Q: The target is a rhodanese-related sulfurtransferase: MDGEIGHEELEAILENGTDARVVDIRSPGAYERGHIPGSENVPLQQLVDDIEQFAGAERVVTVCPHGKSSVQAARLIASYEEFSGRAESFGPGLSAWDGPIESGRGEAETAGEGAGAPADEGPDAPF

The starting nanobody, numbered sequentially along its chain, is: QVQLQESGGGLVQPGGSLRLSCAASGTDLEDNLLGWYRQAPGKERELVASIFSAGITGYAESVEGRFTISRDNVKNTLYLQMNSLKPEDTAMYYCRDIDTGSWGQGTQVTVSS

The predicted pose of the binder on its target:
């Protein structure tokens, strides 16, 4: 199963979804400069190389700057034969996200408003 | 209507090479997520290689370094170059347009001495 989700559903997942993985497919540098709190960084090349990591996952939500690469990443996960969960993408993308932003590797230290207009030069574009 | 047709399979000795082709009609492959899958006798169909619209490629660990996926947008064709073939690569190989969910009919690859 695959599909796109919006702001309200992603916010609900972040508050209550202990069985969901929110996966940021950008480069590590982009992730460190600003990301959705609670998300994990699995850059797209790593996601593709290690697709087996999702075999036991119940729900995965992929995130990228504009929603295009995250849609394809979610579709690839959903097409993986040993994946039986829900693979979805945050359709609006980080460029449209107006919720909390955290910097670093998910640590509490935030360098102000880390979210800016992301570059649109591909799946690993800086945030 | 999307149609995918594989070709290039056959019998080859261990260490040999084959190039599989997948010609598409009814869709442009250029912007789509594409993949090659294989199914050995008695086993589940497995993803072997993938290529994103942005050109990022991925491979199953068992074929990495030996197989190369590529796309020719002018010919609207997906390829799988298979080098250093092993008996365990014997399978029916399928191309897939993952964005549309469409499958080809498959081409048999047999690696045997």

A: All structures here, and all verdicts on whether binding rises, falls or holds, are computed rather than measured.

Q: Is the p.Ile56Gly variant a gain or a loss for binding?

A: A predicted gain. The starting binder has no reliable placement on the target, whereas this variant docks with Gly56, in CDR2, grazing target Leu44. So faint a contact explains little, but removing a branched side chain may let the loop settle. The variant becomes the parent sequence.

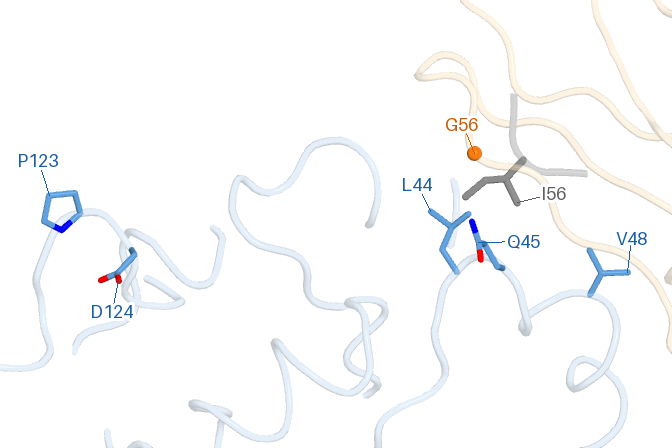
The p.Ile56Gly site near target Leu44, Gln45 and Val48, with the old side chain gray, the new orange and target residues blue. The close-ups each come from a single predicted structure, whose polar contacts are dashed; a bond that most other predictions lack is treated as absent in the text.

Q: Does p.Phe52Met weaken or strengthen binding?

A: It weakens predicted binding. Phe52, in CDR2, rests against target Leu44, Gln72, Ala73 and Leu76. Methionine keeps the first three but loses Leu76, suggesting that a flexible chain covers this helical surface less well than a flat ring. Phe52 stays.

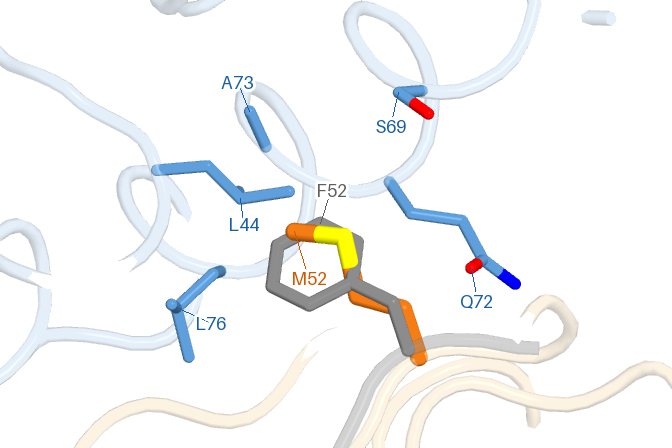
The p.Phe52Met mutation with target Leu44, Ser69, Gln72, Ala73 and Leu76.

Q: Does the p.Ser50Phe variant bind better or worse than the parent sequence?

A: Far better, by prediction. Ser50, in CDR2, only brushes target Val48 and Leu76, while phenylalanine presses against both and reaches Leu44. Nearby, binder Phe52 trades target Leu76 for Ser69, and binder Asp99 loses a hydrogen bond to target Gln72. Covering the hydrophobic patch apparently outweighs those losses. This is the new parent sequence.

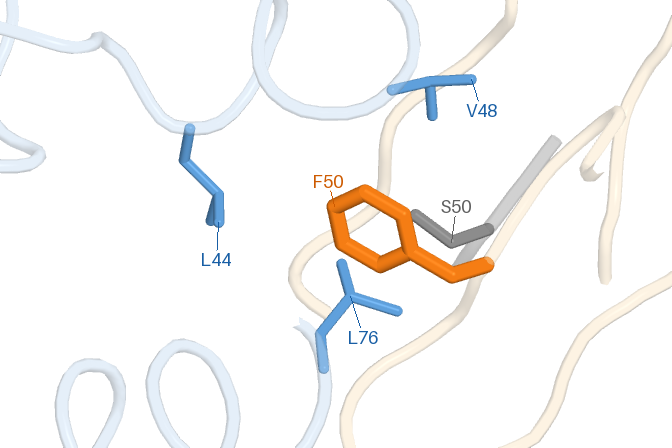
The p.Ser50Phe mutation with target Leu44, Val48 and Leu76.

Q: What happens to affinity when p.Phe50Ile is introduced?

A: Computed affinity falls. Isoleucine retains target Val48 and Leu76 but not Leu44. Binder Asp99 recovers its bond to Gln72, but binder Leu33 and Phe52 lose their packing against target Arg75 and Ser69, respectively. Hydrophobicity alone seems insufficient without the ring's reach, so Phe50 is kept.

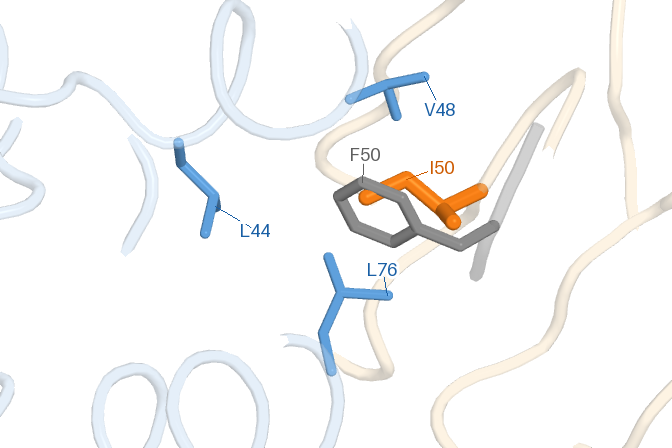
The p.Phe50Ile mutation with target Leu44, Val48 and Leu76.

Q: Is p.Phe50Gln enhancing, neutral or detrimental?

A: Strongly detrimental in the model. Phenylalanine's contacts with target Leu44, Val48 and Leu76 give way to an uncertain binding position. A polar amide is probably a poor partner for three hydrocarbon side chains. The parent sequence stands.

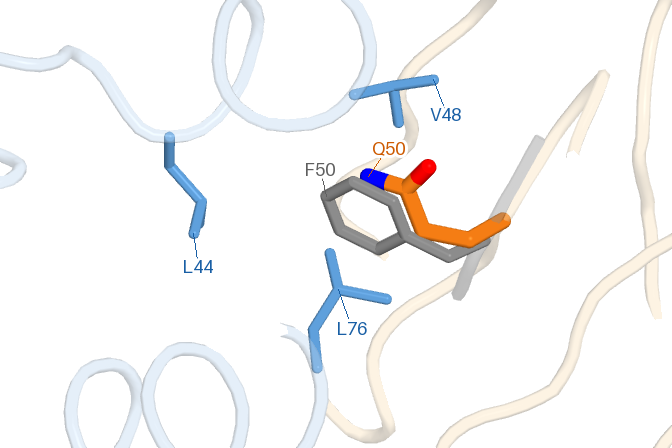
The p.Phe50Gln mutation with target Leu44, Val48 and Leu76.

Q: Does p.Arg96Asn improve the fit to the target?

A: No, predicted binding worsens sharply. Arg96, in CDR3, only skims target Ser79, yet with asparagine the binder has no dependable placement. That contact doesn't explain so large a loss; arginine may support the loop's shape. It is retained.

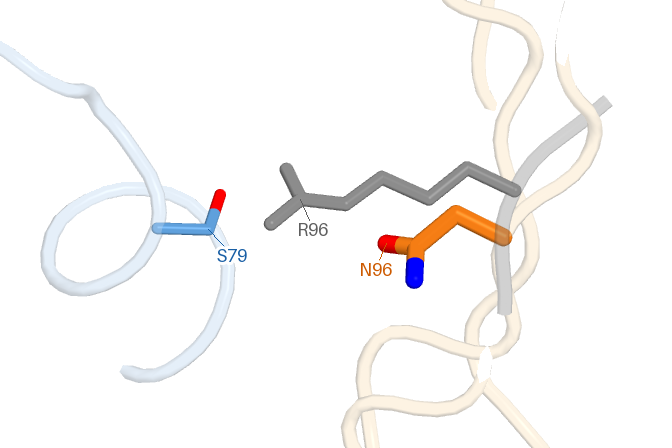
The p.Arg96Asn mutation with target Ser79.

Q: Would p.Gly101Asp be a gain or a loss?

A: A wash, as predicted. Neither glycine nor aspartate at this CDR3 position makes lasting contact with the target, so the added charge presumably has little to act on. The mutation is not carried forward.

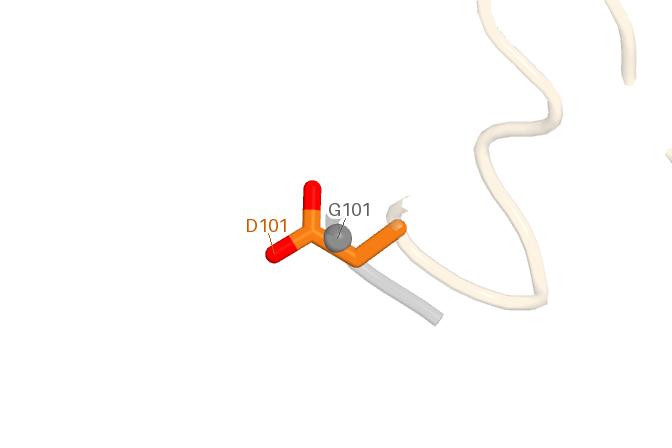
The p.Gly101Asp site, with no target residue near enough to draw.

Q: Is binding stronger or weaker with p.Leu33Trp?

A: It is expected to be much weaker. Leu33, in CDR1, nestles against target Arg75 and Leu76, and with tryptophan no convincing complex emerges. The double ring is probably too bulky for that space against the helix. Leu33 remains.

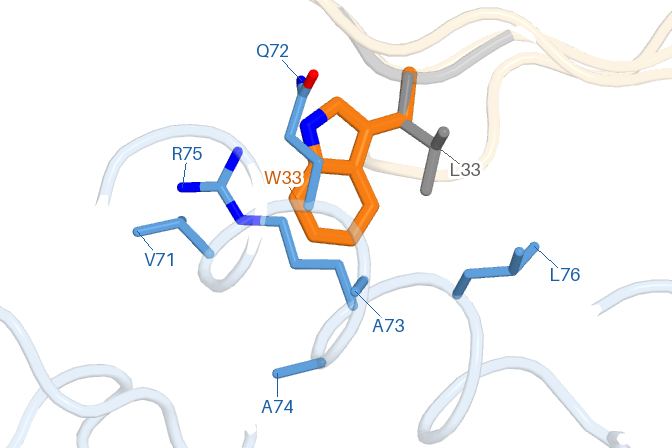
The p.Leu33Trp variant laid onto the earlier pose, beside target residues Val71 through Leu76.

Q: How does p.Asp99Ser compare with the parent sequence?

A: Its modelled binding is far worse. Asp99, in CDR3, forms a salt bridge with target Arg75. Short, uncharged serine holds no stable contact, and the binder shifts position. The charge pair appears to anchor the complex, and aspartate stays.

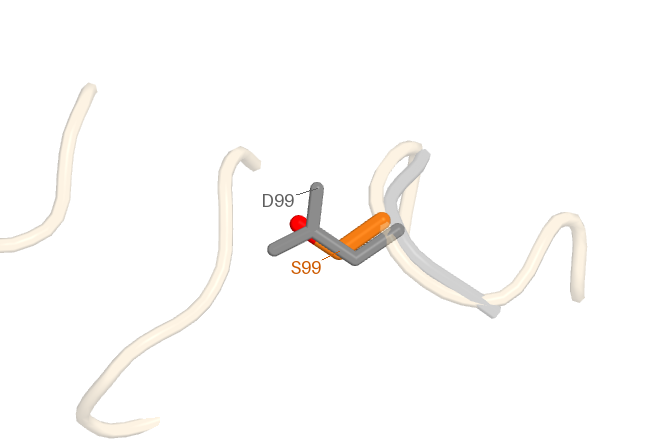
The p.Asp99Ser site with the old binder laid onto the new pose and no target residue near enough to draw.

Q: What does p.Ile98Leu do to affinity?

A: Predicted affinity drops. Ile98, in CDR3, lightly touches target Arg75, Leu76 and Ser79, while leucine sits more firmly on Leu76 alone. The two are isomers, so shape is the likely cause, with isoleucine's branching suiting a broader contact. Ile98 is kept.

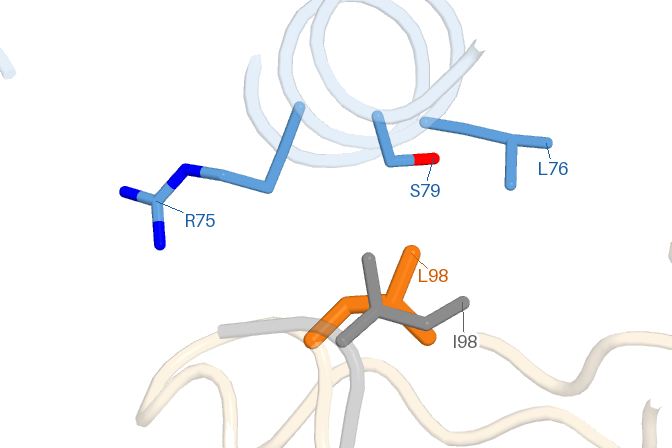
The p.Ile98Leu mutation with target Arg75, Leu76 and Ser79.

Q: How would you classify p.Asp99Glu?

A: As neutral in the predictions. Glutamate preserves the salt bridge to target Arg75, also lies against that residue, and hydrogen-bonds to target Gln72. These extras bring no clear benefit. Taken with the serine variant, this suggests that negative charge matters more than length. The parent sequence keeps Asp99.

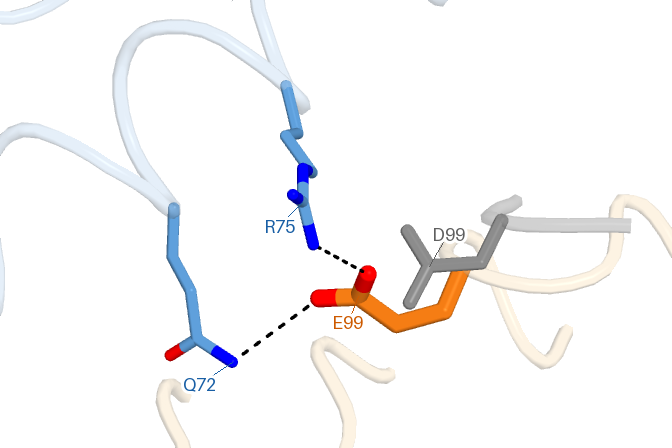
The p.Asp99Glu mutation with target Gln72 and Arg75.

Q: Does p.Phe52Ser improve complementarity?

A: No, computed binding is much worse. Phe52 now spans target Leu44, Ser69, Gln72 and Ala73, of which serine contacts only Gln72. Binder Ser53 also loses its backbone hydrogen bond to Gln72, so the ring may both cover the surface and position its neighbor. The mutation is dropped.

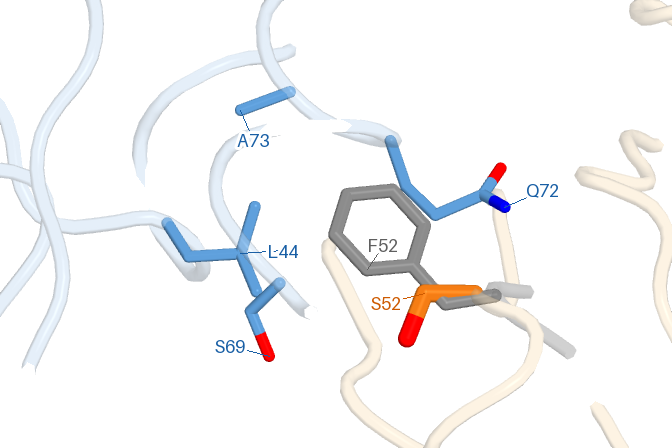
The p.Phe52Ser mutation with target Leu44, Ser69, Gln72 and Ala73.

Q: Does binding gain or lose from p.Phe52His?

A: The prediction is a large loss. Phenylalanine's spread from target Leu44 to Ala73 is replaced by no trustworthy docking at all. Histidine is aromatic but smaller and polar. Alongside methionine and serine, it suggests this site needs a broad, nonpolar face, so Phe52 stays.

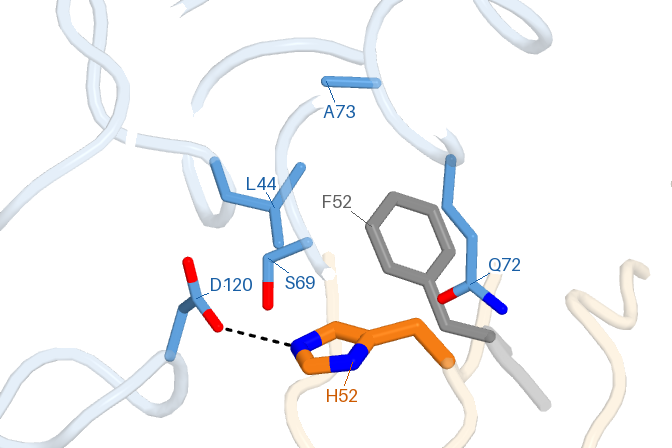
The p.Phe52His mutation with target Leu44, Ser69, Gln72, Ala73 and Asp120.

Q: Does p.Gly58Tyr strengthen or weaken binding?

A: It greatly weakens modelled binding. Gly58, in CDR2, passes close to target Leu44, Gln45 and Val48, and with tyrosine the binder finds no reliable seat. There is probably no room for a ring where the backbone approaches the helix. Glycine is retained.

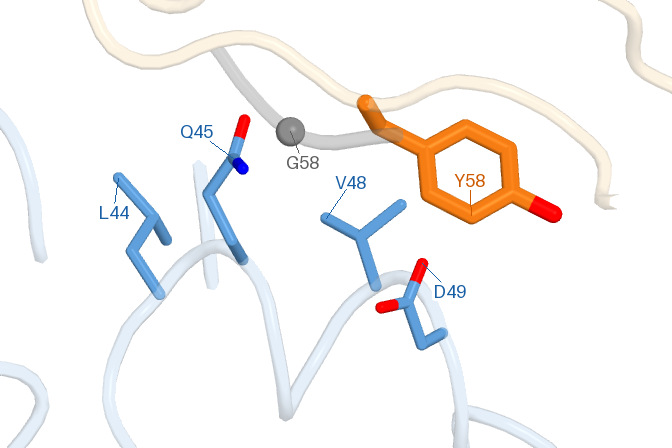
The p.Gly58Tyr mutation with target Leu44, Gln45, Val48 and Asp49.

Q: Is the p.Ala54Thr variant better or worse than the parent sequence?

A: Better, in predicted binding. Ala54, in CDR2, makes only glancing contact with target Gln72. Threonine instead leans on target Lys68 and hydrogen-bonds to Ser69. Its methyl and hydroxyl groups plausibly suit this polar edge of the site. The variant becomes the parent sequence.

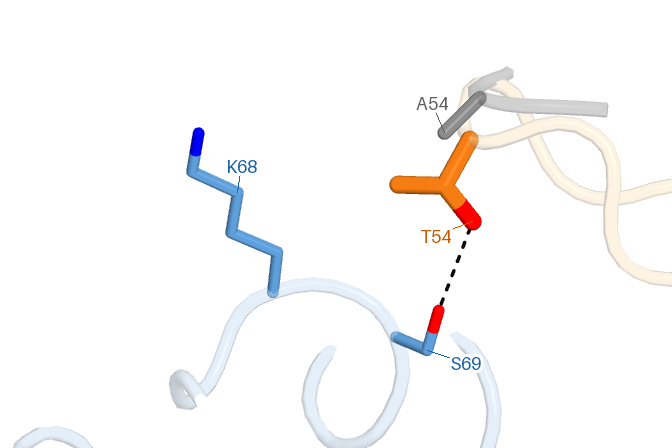
The p.Ala54Thr mutation with target Lys68 and Ser69.

Q: What happens to affinity with p.Ser53Tyr?

A: It is predicted to fall. Ser53, in CDR2, hydrogen-bonds to target Gln72 through both backbone and side chain. Tyrosine keeps the backbone bond but swaps the other for packing, and binder Asp31 loses its own backbone bond to Gln72. The ring seems to disturb a network that the small hydroxyl fits. Ser53 stays.

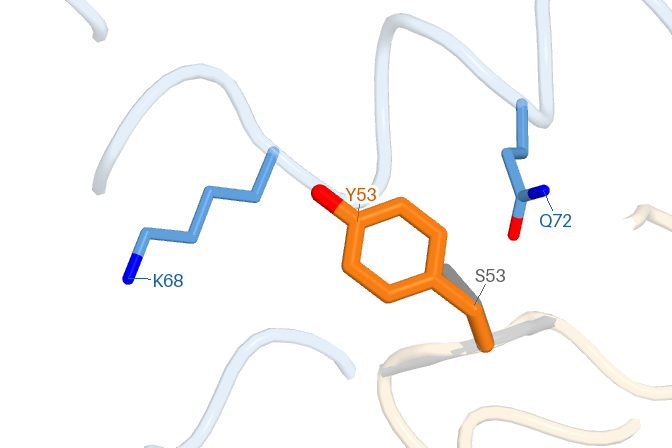
The p.Ser53Tyr site with target Lys68 and Gln72, the old binder laid onto the new pose.

Q: Which design is best overall?

A: The one combining p.Ile56Gly, p.Ser50Phe and p.Ala54Thr, which has a confidently modelled interface and far better predicted binding than the start: QVQLQESGGGLVQPGGSLRLSCAASGTDLEDNLLGWYRQAPGKERELVAFIFSTGGTGYAESVEGRFTISRDNVKNTLYLQMNSLKPEDTAMYYCRDIDTGSWGQGTQVTVSS

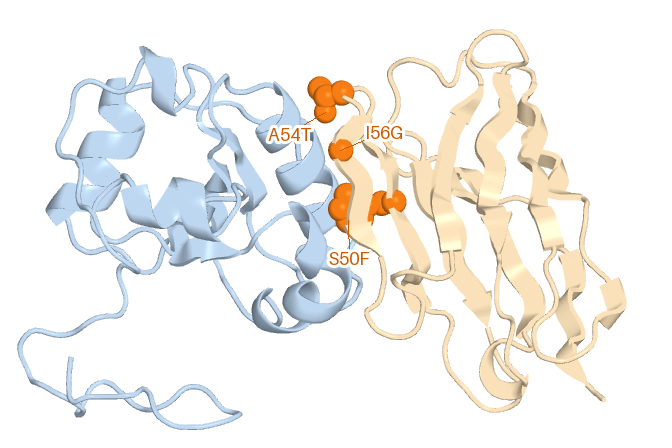
The final complex, target pale blue and binder pale orange, with side chains that differ from the start as orange spheres.

Q: What does this target want from a binder?

A: The predictions favor broad, nonpolar cover for its helical patch around Leu44, Leu47, Val48, Ala73 and Leu76. On the binder, that means phenylalanine at both 50 and 52, supported by Leu33 and Ile98, with framework Leu47 against target Val48.

Around the patch, they favor an acidic side chain at binder position 99 for target Arg75, Ser53 and the Asp31 backbone for target Gln72, and Thr54 for target Lys68 and Ser69. Binder Glu61 makes a backbone hydrogen bond to target Asp49, though it also brings like charges close together.

The modelled interface prefers glycine at binder positions 56 and 58, and arginine at 96 despite its slight contact. It argues against large rings at 33, 53 and 58, smaller or polar replacements for either phenylalanine, and removing the charge at 99.